The binder covers a mostly helical surface where leucines, valines and alanines lie among several arginines. It belongs to the target, a glycosyltransferase subfamily 4-like N-terminal domain-containing protein from Nocardioidaceae.

Target sequence: MRALTVIAEMGSGGAERVVTDLVGHLVATGHEACVASSGGWRADALAVAGVCTLEVPLRESGPGSLARAVARLRRETAARPVDVVHAHNVRATLAAHLATRVGRRTKPPLVTTVHGLADADYPRAARLLAVCDAVVAVSDDVAGRLARGGVDERRLRVVENAVPPPVFRPGGSDQVRDELGLTGPMPVVLCVARLASPKRVDLLLDAWTDVPDVTLLVVGDGPDREALERRAAPSGDRVRFLGERRDVDRLLGAADLLVLPSDREGLPMAVLEAMAAGVPVVASAVGGIPQLGADVVELVAEPRPEAFAAAVRRVLDDQDRYRAMATAGRDLVDQRFSSSRMQSGYALVFEDVQKVRRTS

Starting binder, an 80-residue minibinder: MTKEELKKLSDKELAKLFMKAHKDQFLDVFEFLASSSDDLEESFEYWATKFIRDGKKAFLEDGDDTEEDFYDWFIDQVFD

The predicted pose of the binder on its target:
């Protein structure tokens, strides 16, 4: 099988991690795969590993970049026919559809994965998504919103995101803490998020004035970084901005807690990675997070600074609850969010859309 | 319509044909994409006209010299 994956960019986000895992698996099992995107460090890593990558201008908004993306995708698919096109989110789906429309007998199946949309966008997207042979939702919550928005349930599938097992690193927690200058008994809390409005890192920074003797490590970058650093000033060196990191698994090995204060999520990869590492999670009760269960995640229903501060203290100060959450998180990941389960789910979707095309 | 007839149309006229062919699938998505700016030049018609104009340019490459590839693609989208 030859698959073409289309995604806006290949940076540090959750959708990009899914693409890297799935494309890596397809190549490792003797399939051909190519990733079309505006690039990023994960695309560079795939290219170094010998995986096909294409640069298409999908990160940019507007009709001009879409037209250029369509032209480049059409040229590639004309030169090397594909068996399946797999797009991620609405803009990539539109580009893939417009590029691969070539006579009915040569038109490859189009699969889209929806990682989450603003609530108002689900009805707007549904008519475009009707062109797809399958629509994959990353959670039951996203699937429900797609169905209510008008997506045909017969084409709708749920394939939950995976997280790979933690990689053992010699020296563990102590080495990472030494590198960061965190040598005392002070608990370490991690936040991994793009520094942009829907992630609401500002709430967490305001909360930290009420969480003494706990270090907060903020991992990520984005347009709000400078403003967030200014907002953190009252907490001094108890709040550390680390920028974008490629070793989040190492950082989780040194962390006592993960916190995610977002206004919106689909199924956040950082939460699943913390659970896989045995690191308890405090998170906003949004998107797919509540479906993980309150025994797995300390949920914050009203996202206010004082609510996050209280939630952090409840988990850190109750050792029995802390250990129970850590165990429940690892068990849930092993049962539901393994790479093999996600890979098998997509394999069934790809097989199904190819069979329907052969019989039509 | 023939390629020769299409080549006589303006980008705006081509955009109207393109949008008419896709109205049942894309109207709400294109209106959403067009309304993503406060700029009046980002109207639906402006968005589609720019898409067609820049698409014609993008189908041309160094060494790939056919305006014909754009019109073949356009016919596939509109008249297939």
């Amino acid at each position: 099988m030859r698959a073409l994956t289309v995604i806006a960019e290949m940076g540090s986000g959750g959708a990009e991690r899914v693409v890297t895992d799935l494309v890596g698996h397809l190549v490792a099992t003797g399939h051909e795969a190519c990733v079309a995107s505006s690039g990023g460090w994960r695309a560079d890593a795939l290219a170094v590993a010998g995986v096909c990558t294409l640069e298409v201008p999908l990160r940019e908004s507007g009709p001009g970049s879409l037209a250029r993306a369509v032209a480049r995708l059409r040229r590639e698919t004309a030169a090397r026919p594909v068996d399946v096109v797999h797009a991620h989110n609405v803009r990539a789906t539109l580009a893939a559809h417009l590029a691969t429309r070539v006579g009915r007998r040569t038109k490859p199946p189009l699969v889209t994965t929806v990682h989450g949309l603003a609530d108002a966008d689900y009805p707007r997207a549904a008519r475009l998504l009707a062109v797809c042979d399958a629509v994959v939702a990353v959670s039951d919550d996203v699937a429900g919103r797609l169905a209510r928005g008008g997506v045909d349930e017969r084409r709708l599938r749920v394939v939950e995101n995976a997280v790979p097992p933690p990689v053992f690193r010699p020296g563990g927690s102590d080495q990472v803490r030494d590198e960061l200058g965190l040598t005392g008994p002070m608990p370490v809390v991690l936040c991994v998020a793009r520094l942009a409005s829907p992630k609401r890192v500002d709430l967490l920074l305001d909360a930290w004035t009420d969480v003494p003797d706990v270090t907060l490590l903020v991992v990520g970058d984005g347009p709000d970084r400078e403003a967030l650093e200014r907002r953190a000033a009252p907490s001094g060196d108890r709040v550390r901005f680390l920028g974008e990191r490629r070793d989040v698994d190492r950082l989780l090995g040194a962390a006592d807690l993960l916190v995610l204060p977002s206004d919106r999520e689909g199924l956040p990869m950082a939460v699943l990675e913390a659970m896989a590492a045995g690191v308890p999670v405090v998170a906003s009760a949004v998107g797919g997070i509540p479906q993980l269960g309150a025994d797995v995640v300390e949920l914050v229903a009203e996202p206010r600074p004082e609510a996050f501060a209280a939630a952090v203290r409840r988990v850190l100060d109750d050792q029995d609850r802390y250990r129970a959450m850590a165990t429940a998180g690892r068990d849930l990941v092993d049962q539901r969010f393994s790479s093999s389960r996600m890979q098998s789910g997509y394999a069934l979707v790809f097989e199904d859309v190819q069979k329907v095309r052969r019989t039509s | 319509m023939t390629k020769e007839e299409l080549k006589k149309l303006s980008d705006k006229e081509l955009a109207k044909l393109f949008m008419k062919a896709h109205k049942d699938q894309f109207l709400d998505v294109f209106e959403f994409l067009a309304s993503s700016s406060d700029d009046l030049e980002e109207s639906f018609e402006y968005w589609a006209t720019k898409f067609i104009r820049d698409g014609k340019k993008a189908f041309l490459e160094d060494g790939d010299d056919t305006e014909e590839d754009f019109y073949d693609w356009f016919i596939d989208q509109v008249f297939d």

Every structure and change in binding here is computed, not measured. At the start, the binder's helix 2 lies against target L94, R124, R127 and L128, helix 3 covers target P63 through R74, and helix 4 reaches target R74 and L98. Mutations always refer to the binder.

## Mutant 1

Following K23G+F30P+F51E+E61N, how does the binder compare with the starting design? It is predicted to bind far worse, and no reliable pose emerges.

Binder F51 had rested on target P63, L66, A67 and L98, a nonpolar patch ill suited to glutamate. F30 had covered target L94, and proline there, like glycine at 23, may destabilize helix 2. Any of these could be responsible.

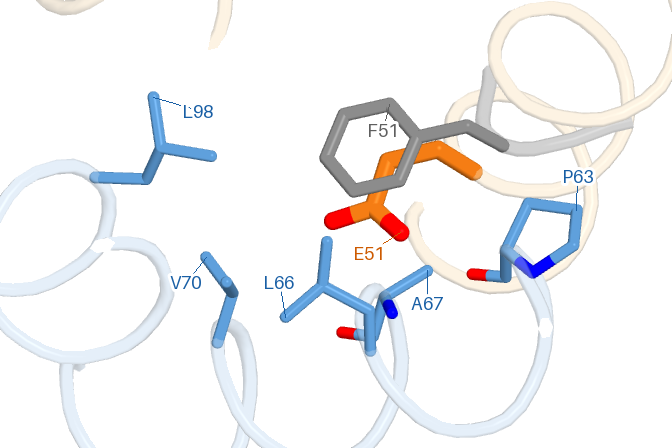
F51E laid onto the earlier pose by target P63, L66, A67 and L98, with the old side chain gray, the new one orange and target residues blue. Throughout, dashed lines are the polar contacts of just the one model drawn; the description keeps to bonds found in a majority of the models.

## Mutant 2

Is Q25Y+A34D+D62E worth making? Probably not; binding is predicted to fall.

Binder Q25 only grazed target R127 and V131, while A34 and D62 had no steady partners. The mutant cannot be placed with confidence, so contacts do not explain the loss.

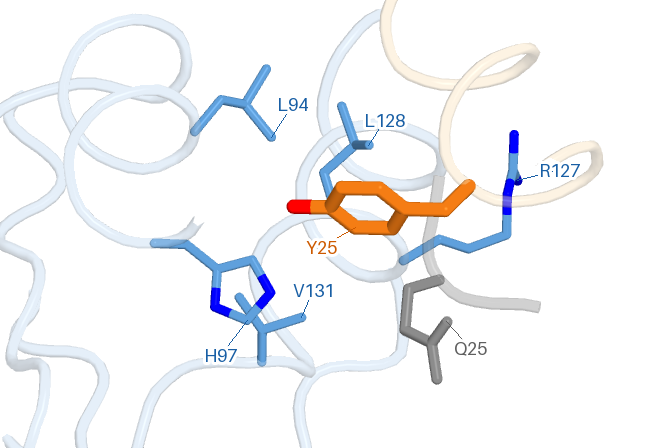
Q25Y near target L94, H97, R127, L128 and V131.

## Mutant 3

What does Q25Y+F32I+K50A+Q77L do to binding? It strengthens predicted binding, and all four mutations are carried forward.

Binder Y25 now lies against target R127 and L128. I32 keeps phenylalanine's contacts with target D121 and R124 and adds V90 and A125, suggesting that a branched aliphatic side chain fits well. A50 still touches target P63, and L77 trades a hydrogen bond to the backbone of target L98 for nonpolar contact with V102. Q25Y also appeared in mutant 2, so its company evidently matters.

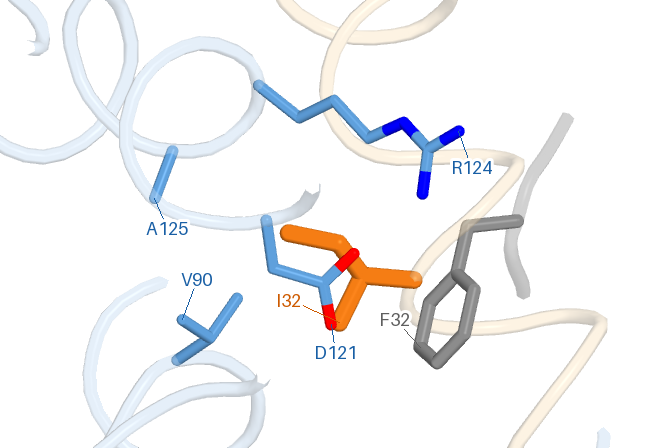
F32I among target V90, D121, R124 and A125, with the old binder laid onto the new pose.

## Mutant 4

Does V29N+L40H+E42L leave affinity intact? No, predicted affinity drops below that of mutant 3.

Binder N29 keeps valine's contact with target L128 and adds a hydrogen bond to its backbone, which may not repay the cost of shielding an amide from water. Binder Y25 also loses target R127. Neither H40 nor L42 makes steady contact.

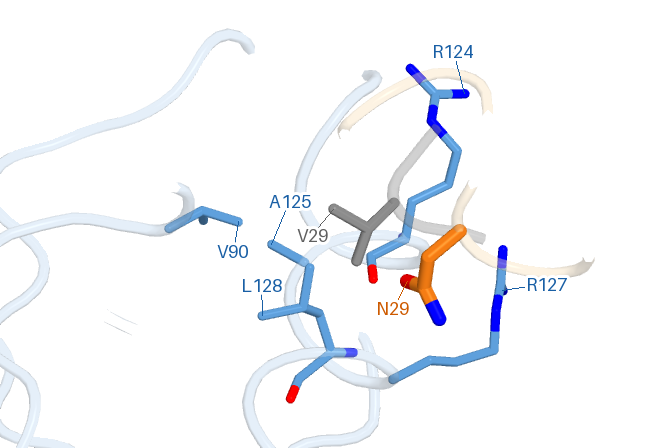
V29N beside target V90, R124, R127 and L128.

## Mutant 5

Does binding get worse or better with V29I+F59P+L77F? Much worse than mutant 3, the prediction says, with no dependable pose.

Binder F59 had lain against target A71 and R74. Proline removes that ring and may distort helix 3. It is a plausible culprit, although the larger side chains at 29 and 77 could crowd their former partners, target L128 and V102.

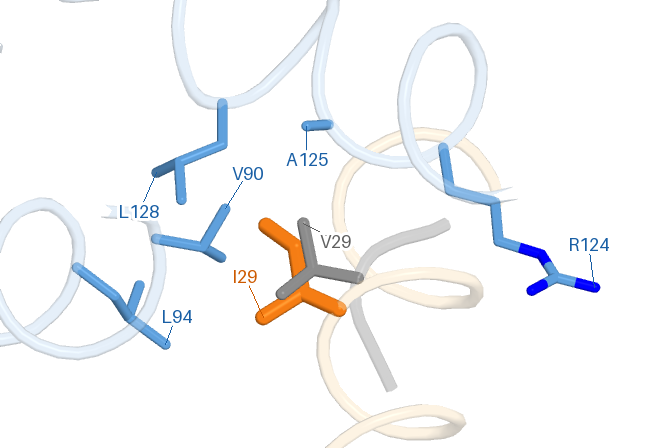
V29I laid onto the earlier pose, near target V90, L94 and L128.

## Mutant 6

Is the binder worse after F26L+D28P+D62E than the best design so far? No, it is predicted to bind better and replaces mutant 3.

Binder E62, one carbon longer than aspartate, goes from brushing target R75 to a backbone hydrogen bond with it. L26 keeps target L94 but loses L98. P28 stays against target R124 while giving up a salt bridge to R127; proline is often tolerated near the start of a helix. With several contacts lost, the gain is only partly explained.

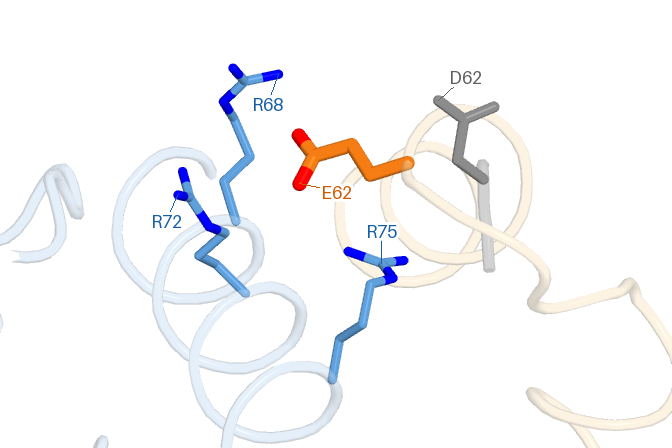
D62E beside target R68, R72 and R75.

## Mutant 7

Following P28A+I32A+L77F, how does the binder compare with mutant 6? It is expected to bind worse.

Alanine at binder position 32 barely reaches the target, probably leaving the site between target V90, D121, R124 and A125 underfilled. A28 touches target L128 instead of R124. F77 adds target L98 to its V102 contact, apparently without compensating.

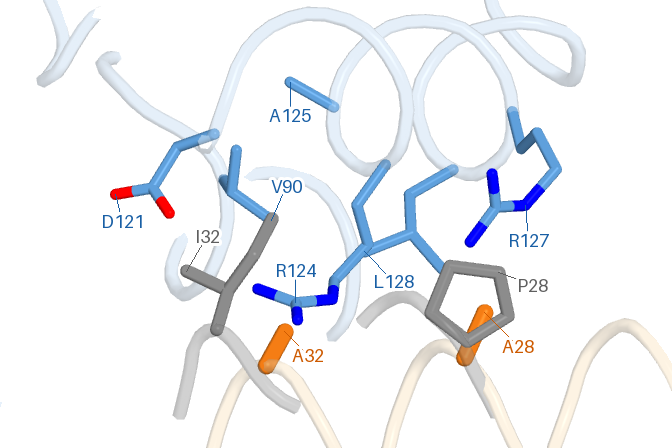
I32A and P28A near target V90, D121, R124, A125 and L128.

## Mutant 8

Is E31Y+S37N+W47F+G63Q worth trying? Probably not; predicted binding falls relative to mutant 6.

Binder Y31 still touches target R124 but cannot form glutamate's salt bridge. F47 meets target P63 and L66 as tryptophan did, with a smaller ring. Either could cost binding, as could losing the flexible loop glycine at binder position 63. Neither N37 nor Q63 holds a target contact.

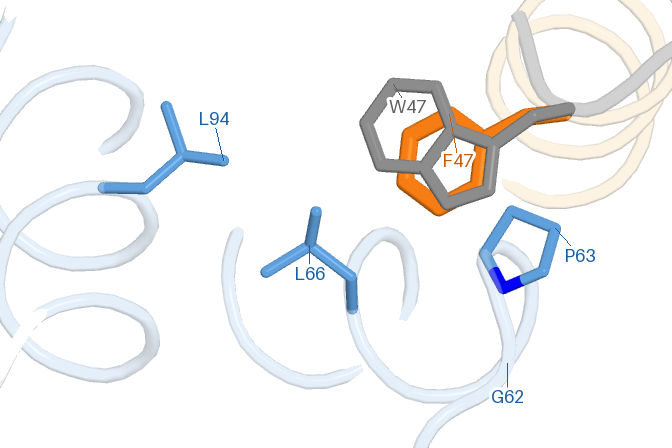
W47F beside target G62, P63, L66 and L94.

## Mutant 9

What does I32M+G55A+E62D do to binding? It sharply weakens predicted binding compared with mutant 6.

Binder M32 keeps isoleucine's partners, A55 skims target A67 as glycine did, and D62 replaces the backbone hydrogen bond to target R75 with a salt bridge. Elsewhere, binder L33 loses target R91 and W73 loses target V70. Flexible methionine may fit less snugly, but the contacts hardly account for so large a drop.

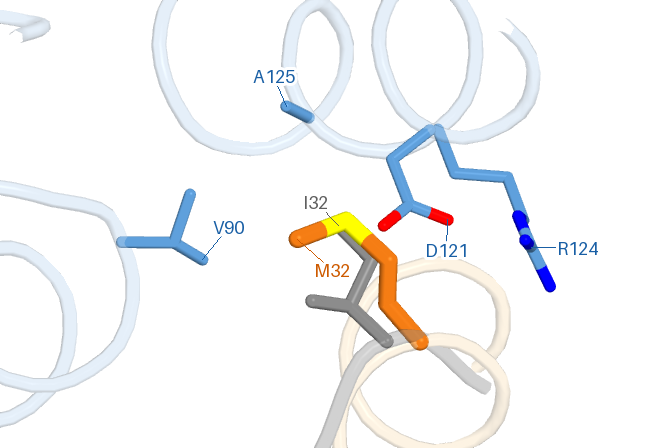
I32M among target V90, D121, R124 and A125.

## Mutant 10

Does Y25E+I32L+A58V leave the affinity of mutant 6 intact? No, predicted affinity drops steeply.

The pose shifts. Binder Y25 had lain on target H97, R127 and L128, whereas E25 reaches toward target V102 and G103 and forms a salt bridge with K107. L32 loses target D121 and A125 while picking up L94 and L128, and V58 adds target G64 to R68. The new contacts seem a poor exchange for the original seating of helix 2.

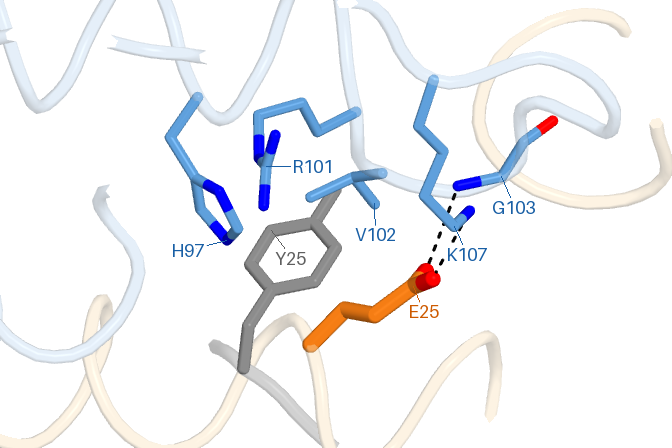
Y25E near target H97, V102, G103 and K107, with the old binder laid onto the new pose.

## Mutant 11

Is binding worse or better with V29T+I32F+E62Q+D64N? Worse than mutant 6, according to the prediction.

Binder F32 keeps target V90 and D121 and reaches L117, but loses R124 and A125. T29 no longer presses on target V90 or L128. Q62 adds hydrogen bonds to the backbone of target A71 and R72, yet it and N64 each remove a negative charge near target R75, which may weaken the attraction.

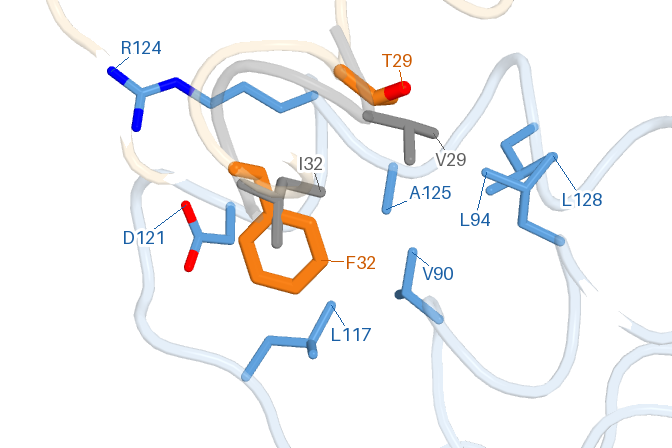
I32F and V29T near target V90, L117, D121, R124, A125 and L128.

## Mutant 12

Is the binder worse after Y25T+I32F+F51I than the best design so far? Yes, it is predicted to bind far worse than mutant 6.

Binder F32 behaves as in mutant 11. T25 only grazes target R127, and I51 falls short of the firm contact phenylalanine made with target L66, A67 and L98. Losing these two aromatic rings plausibly explains the larger drop.

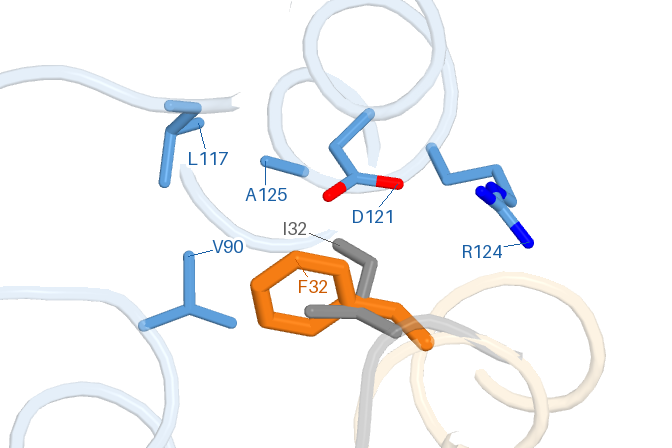
I32F near target V90, L117, D121, R124 and A125.

## Mutant 13

Following V29A+A34D+G55S, how does the binder compare with mutant 6? It is predicted to bind better and becomes the best design so far.

Binder D34 hydrogen-bonds to the backbone of target G62, where alanine had no partner. A29 gives up valine's close contact with target V90 and L128, perhaps letting helix 2 settle, since binder L33 now reaches target V90 and P28 reaches target R127. S55 still only skims target A67. A34D was also in mutant 2, so it is no guarantee of a gain.

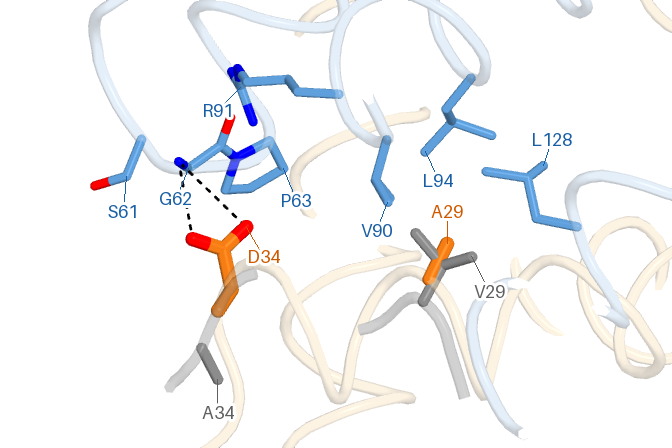
V29A and A34D near target G62, V90, L94 and L128.

## Mutant 14

Is A50L+D54V+E62P+D80N worth making? Not for binding; little change from mutant 13 is expected, and it is not kept.

Binder L50 stays on target P63, and V54 adds target A67 to G64. P62 still touches target R75 but loses the backbone hydrogen bond and a salt bridge that E62 had by now formed with target R72. N80 loses a salt bridge to target K107. Extra nonpolar contact may offset these losses, or the exposed ion pairs may contribute little.

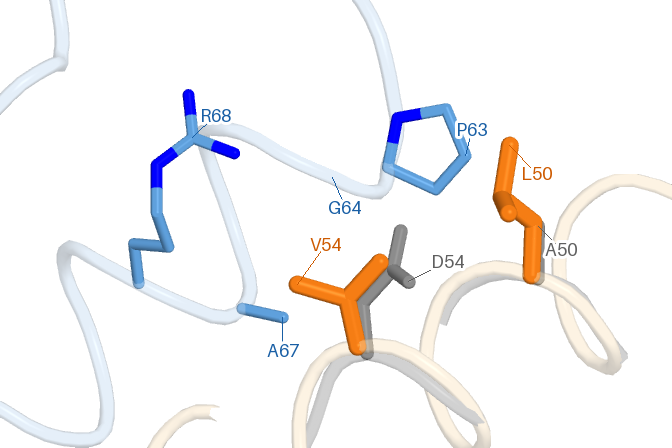
D54V and A50L beside target P63, G64, A67 and R68.

## What the target wants

Mutant 13 is the overall best, with a confidently modelled interface and far better predicted binding than the start. It carries Q25Y+F26L+D28P+V29A+F32I+A34D+K50A+G55S+D62E+Q77L.

Final sequence: MTKEELKKLSDKELAKLFMKAHKDYLLPAFEILDSSSDDLEESFEYWATAFIRDSKKAFLEEGDDTEEDFYDWFIDLVFD

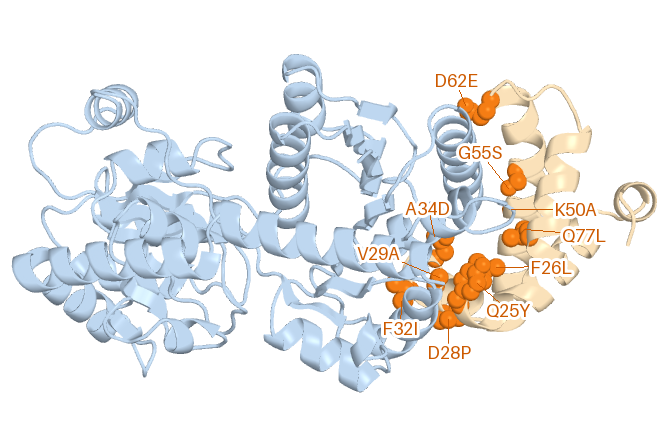
The final complex, with the target pale blue, the binder pale orange and side chains that differ from the start as orange spheres.

Because mutations came in groups, each preference is an inference. The predictions favor a nonpolar center: tyrosine at binder position 25 against target L94, H97 and L128, isoleucine at 32 between target V90 and A125, and aromatic rings at 47 and 51 over target P63, L66 and A67. Leucines at 26 and 77 suit target L94 and V102, while alanine suffices at 29.

Around that center they favor acidic side chains, with binder E31 at target R124, D34 at the backbone of target G62 and E62 near target R72 and R75, although losing E62 is tolerated in one combination. They argue against replacing Y25, I32 or F51, against prolines at 30 and 59, and against trading close packing for an extra hydrogen bond or salt bridge.